# Side-chain swaps in a minibinder against a Pseudomonadota cyclase

Target cyclase: MPVIEHTIFIRAAPEAVFDLISRVENFSQYSPAIREVRTIGRDTYRWVVSVAGFALDWDSVVTEKMRPARFAWRSVRGVENGGLFRLAPANGGTEVRFTMEYRLANPILERIVNTIAAPLMQRVATELLDAVRERLERARRHAN

Starting binder: MKEVFILVIILPSNEDSKEKERIAEKLVKEIKELIKEGDKEEIKKLLKVVIKLVKEQEEEREKN

All structures and effects described here come from computational prediction rather than measurement, and may not reflect real binding.

## 1. V28→W/K44→I/Q57→Y

Binder V28 rested against target R111 and T115, while binder K44 and Q57 only grazed the target. Next to the starting sequence, which served as the first working design, this variant was predicted to bind far worse. No reliable complex emerged. Tryptophan may have been too bulky, but any of the swaps could have been responsible.

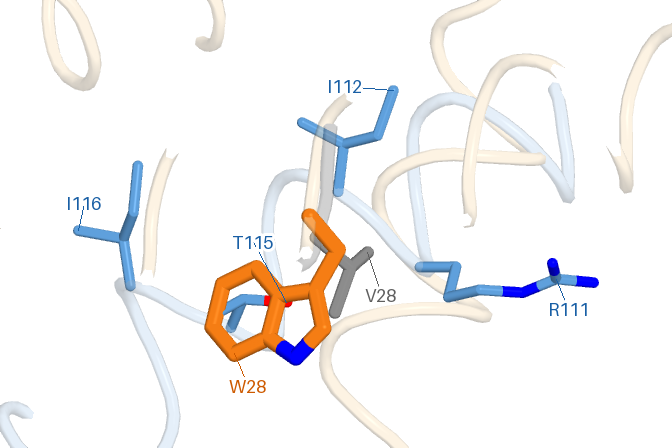
V28→W overlaid on the earlier pose near target R111, I112, T115 and I116, with the old side chain gray, the new one orange and target residues blue. Dashes in these pictures mark polar contacts in a single prediction; the description keeps to bonds found in a majority of the models.

## 2. I10→Q/I31→S

In the binder's first helix, I10 contacted target N106 and L109; in its second, I31 touched target T115. These swaps, placed in the working design, shifted predicted binding unfavorably. Q10 made no lasting contact, although S31 touched target I116. Polar side chains probably covered this greasy target helix less well.

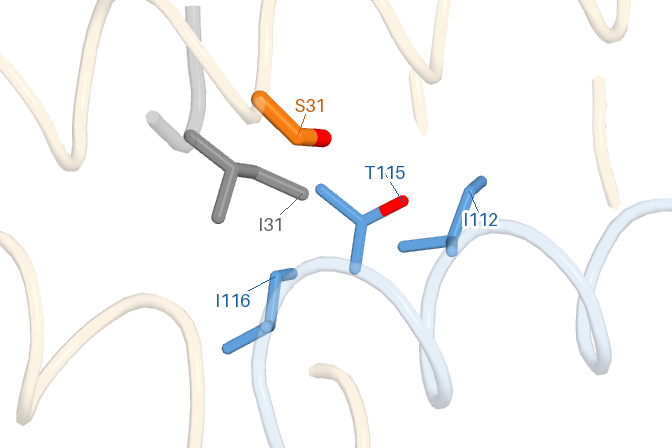
I31→S beside target I112, T115 and I116.

## 3. E21→Y

Binder E21 formed a salt bridge with target R111. Tyrosine here produced much looser predicted binding than the working design, with no dependable pose. A neutral ring cannot pair with arginine as a carboxylate does, suggesting that the charge mattered.

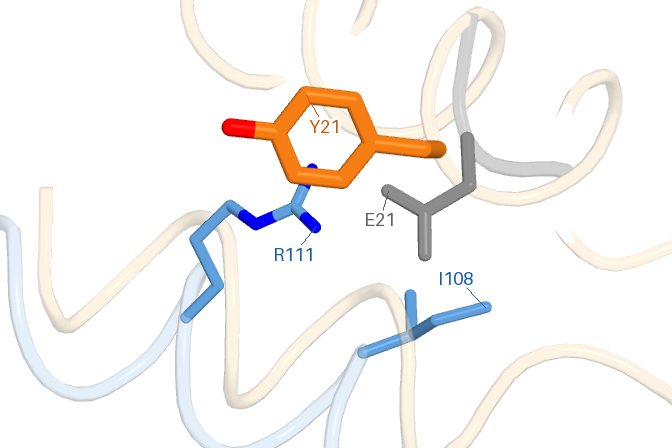
E21→Y superimposed on the earlier pose, near target I108 and R111.

## 4. V28→I

Binder V28 lay against target R111 and T115. With V28→I, predicted affinity rose, and this variant became the working design. Isoleucine kept those contacts and also reached target I112. Its extra carbon likely filled a small gap while preserving valine's branched shape.

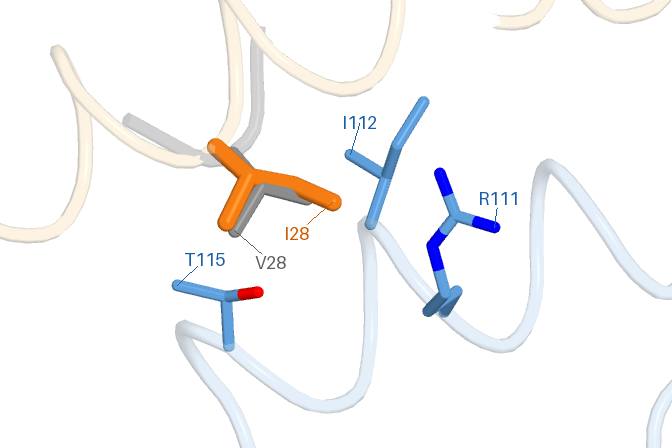
V28→I with target R111, I112 and T115.

## 5. I10→L/R61→A

Binder I10 packed against target N106 and L109, with a backbone hydrogen bond to N106; binder R61 skimmed target G78 and A105. Next to the working design, this variant was expected to bind worse. L10 kept the packing but lost the hydrogen bond, and A61 had no stable contact. Either loss might have contributed.

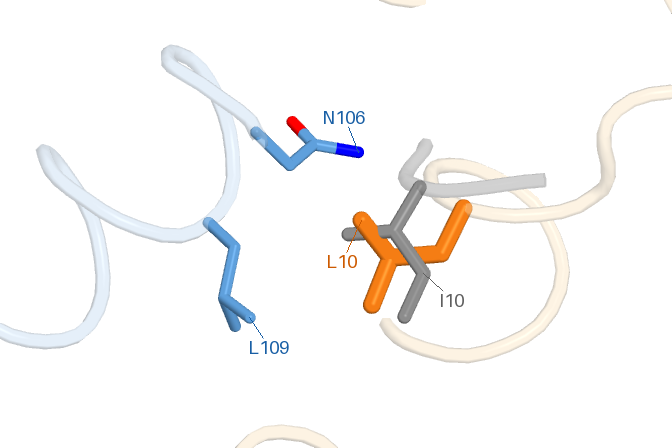
I10→L alongside target N106 and L109.

## 6. E21→D/I35→Q/L47→F

Binder E21 paired with target R111, and binder I35 brushed target T115 and I116. In the binder's third helix, L47 sat against target V51, A52, I116 and L120. Together, the swaps shifted predicted binding favorably, and all were carried forward.

D21 kept the salt bridge, and Q35 hydrogen-bonded to the backbone of target T115. F47 gave up target L120 but reached target F54. An aromatic ring plausibly suited this hydrophobic patch between strand and helix, though no swap could be credited alone.

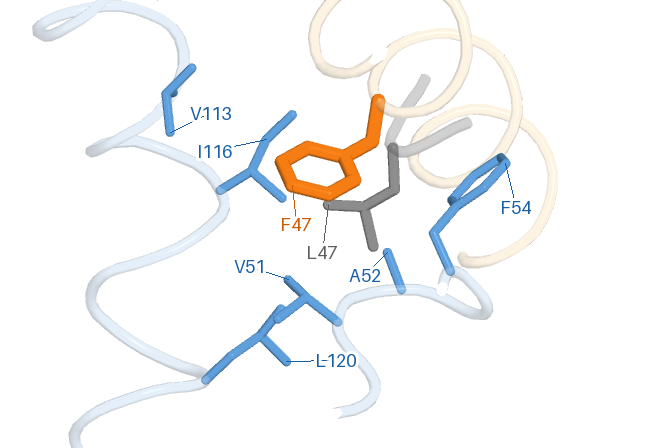
L47→F among target V51, A52, F54, V113, I116 and L120.

## 7. I28→F/K44→P/I51→V

Binder I28 touched target R111 and I112, binder K44 lay loosely by target A52–F54, and binder I51 contacted target F54 and L56. Compared with the working design, these swaps produced far looser predicted binding. No trustworthy pose was found. Proline could have disrupted the third helix, or phenylalanine, like tryptophan earlier, could have crowded position 28.

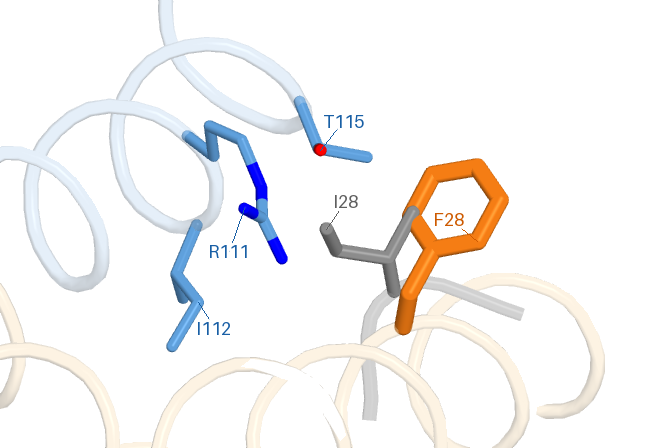
I28→F laid over the earlier pose, with target R111, I112 and T115.

## 8. I31→L/K44→N/E58→K

Binder I31 packed against target T115 and I116, binder K44 grazed target A52–F54, and binder E58 hydrogen-bonded to the backbone of target A105. With these swaps, computed affinity fell sharply. The complex could not be modelled reliably, so the cause stayed unclear. Lysine could not have accepted a hydrogen bond as glutamate can, which was one possible cost.

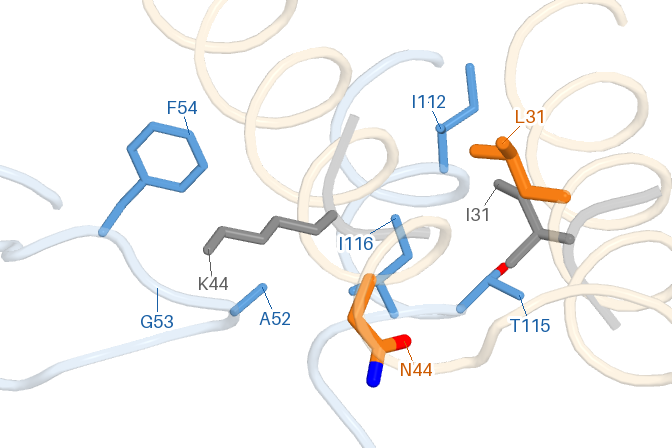
I31→L/K44→N overlaid on the earlier pose, near target A52–F54, I112, T115 and I116.

## 9. Q35→F/L53→Y

Binder Q35 hydrogen-bonded to the backbone of target T115, while binder L53 hardly touched target L109. Next to the working design, this variant was predicted to bind much worse. F35 traded the hydrogen bond for packing against target I116, P119 and L120, and Y53 stayed marginal. The added packing apparently did not compensate, though tyrosine might also have disturbed the binder's fold.

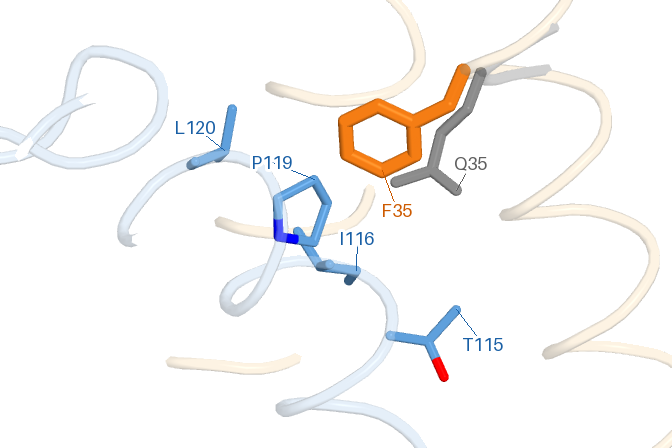
Q35→F beside target T115, I116, P119 and L120.

## 10. D21→M/L53→M

Binder D21 held the salt bridge to target R111, and binder L53 lightly brushed target L109. Placed in the working design, the methionines shifted predicted binding very unfavorably. M21 leaned on target I108 instead, while M53 remained peripheral. Losing the charge pair was the likeliest cause, although position 53 changed too.

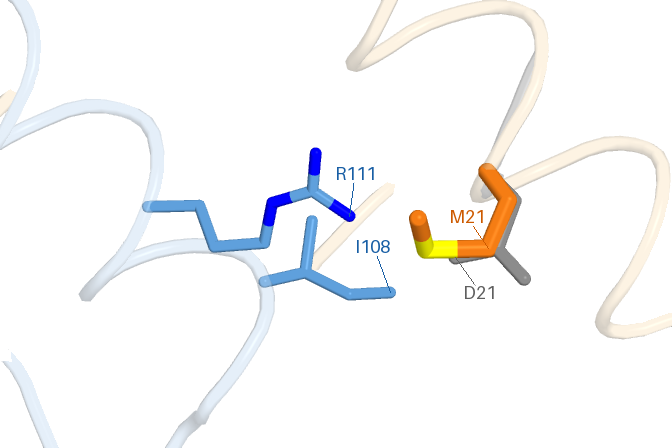
D21→M with target I108 and R111.

## 11. I31→T/K32→H/I51→A

Binder I31 contacted target T115 and I116, binder K32 touched target T115, and binder I51 met target F54 and L56. Compared with the working design, this set produced far looser computed binding. No convincing pose remained. Shrinking both isoleucines may have stripped too much hydrophobic surface from the interface.

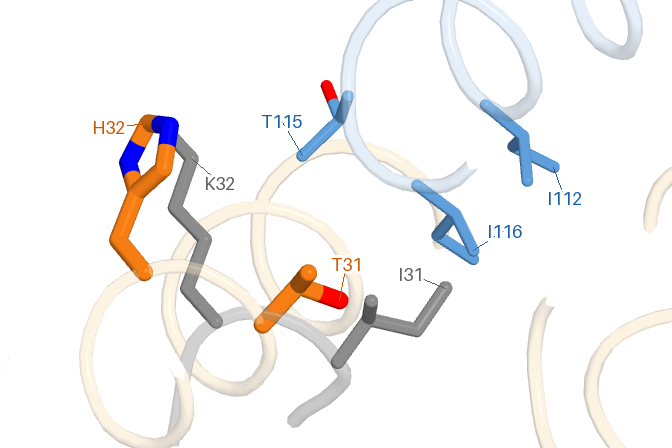
I31→T/K32→H superimposed on the earlier pose, near target I112, T115 and I116.

## 12. K20→E

Binder K20 made only glancing contact with target I108. With K20→E, predicted affinity fell steeply. E20 packed against I108, but binder I9, I10 and I51 lost their contacts with target I108, L109 and L56, respectively. The charge reversal may have shifted the binder's helices, though the contacts did not reveal why.

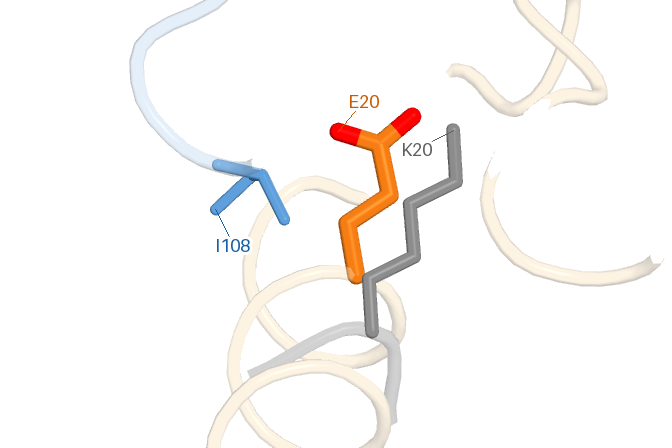
K20→E next to target I108.

## 13. D21→T

Binder D21 was paired with target R111. Next to the working design, the threonine variant was expected to bind worse. T21 only skimmed target I108 and R111, and some hydrophobic packing elsewhere disappeared. As with tyrosine and methionine, the missing negative charge offered the simplest explanation.

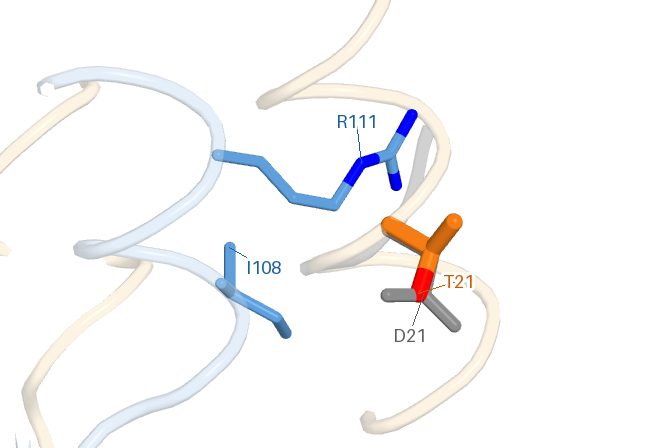
D21→T near target I108 and R111.

## 14. K32→R/I51→M

Binder K32 rested on target T115, and binder I51 on target F54 and L56. These swaps shifted predicted binding favorably and entered the working design. R32 only grazed T115, while M51 kept F54 and exchanged L56 for target V113. Binder K55 and Q57 also gained packing against target F54 and N106, respectively. Flexible methionine may have fitted better between strand and helix, but it was never tested alone.

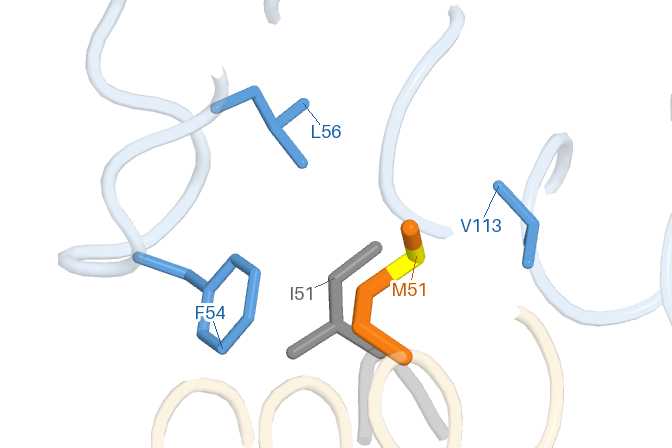
I51→M among target F54, L56 and V113.

## 15. M1→L/E25→D

Binder M1, at the chain's tip, had no lasting target contact, and binder E25 just reached target R111. Compared with the working design, this pair produced roughly equivalent predicted binding and was not kept. L1 stayed off the interface, while D25 formed a salt bridge with R111. That perhaps added little because binder D21 already paired with this arginine.

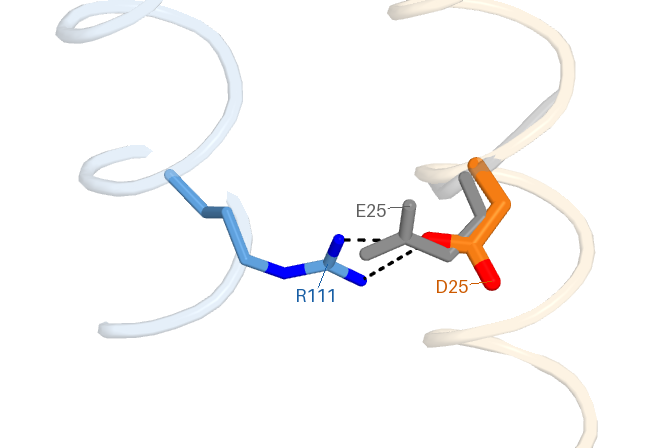
E25→D beside target R111.

## 16. L11→F/E25→D

Binder L11, in a loop, made no consistent target contact, and binder E25 grazed target R111. With these swaps, predicted affinity stayed about where it was, as did the working design. F11 found no steady partner, and D25 again bridged to R111, reinforcing the impression that another acid there brought little.

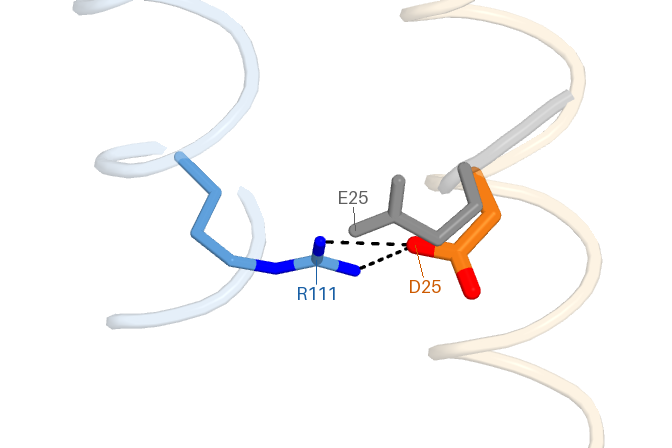
E25→D with target R111.

## What this target wants from a binder

The best design was variant 14, carrying E21→D/V28→I/K32→R/I35→Q/L47→F/I51→M. It had a confidently modelled interface and was predicted to bind far better than the start.

Final binder: MKEVFILVIILPSNEDSKEKDRIAEKLIKEIRELQKEGDKEEIKKLFKVVMKLVKEQEEEREKN

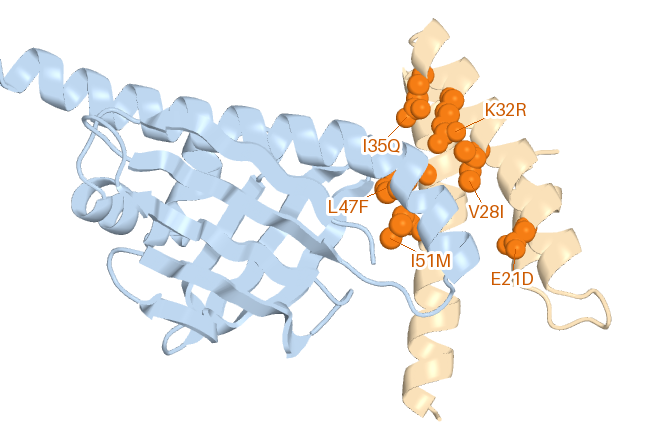
The whole final complex, with the target pale blue, the binder pale orange and side chains that differ from the start as orange spheres.

The predictions favored hydrophobic coverage of the target's I108–I116 helix and the neighboring V51–F54 stretch. Along the helix, that meant branched aliphatic side chains at binder positions 9, 10, 28 and 31, with isoleucine at 28 the only gain traced to a single swap. Between helix and strand, the best design placed aromatic F47 and flexible M51, each introduced alongside other changes.

Among polar contacts, the clearest predicted preference was an acid at binder position 21, facing target R111; another bridge from position 25 made little difference. The best design also had hydrogen bonds from binder Q35, Q57 and E58 to the target's T115 backbone, N106 and A105 backbone, respectively.

The predictions argued against neutral residues at binder position 21 and glutamate at 20. More tentatively, since these came in combinations, they disfavored aromatics at 28 or 35, small polar residues at 31, smaller side chains at 51 and proline within the third helix.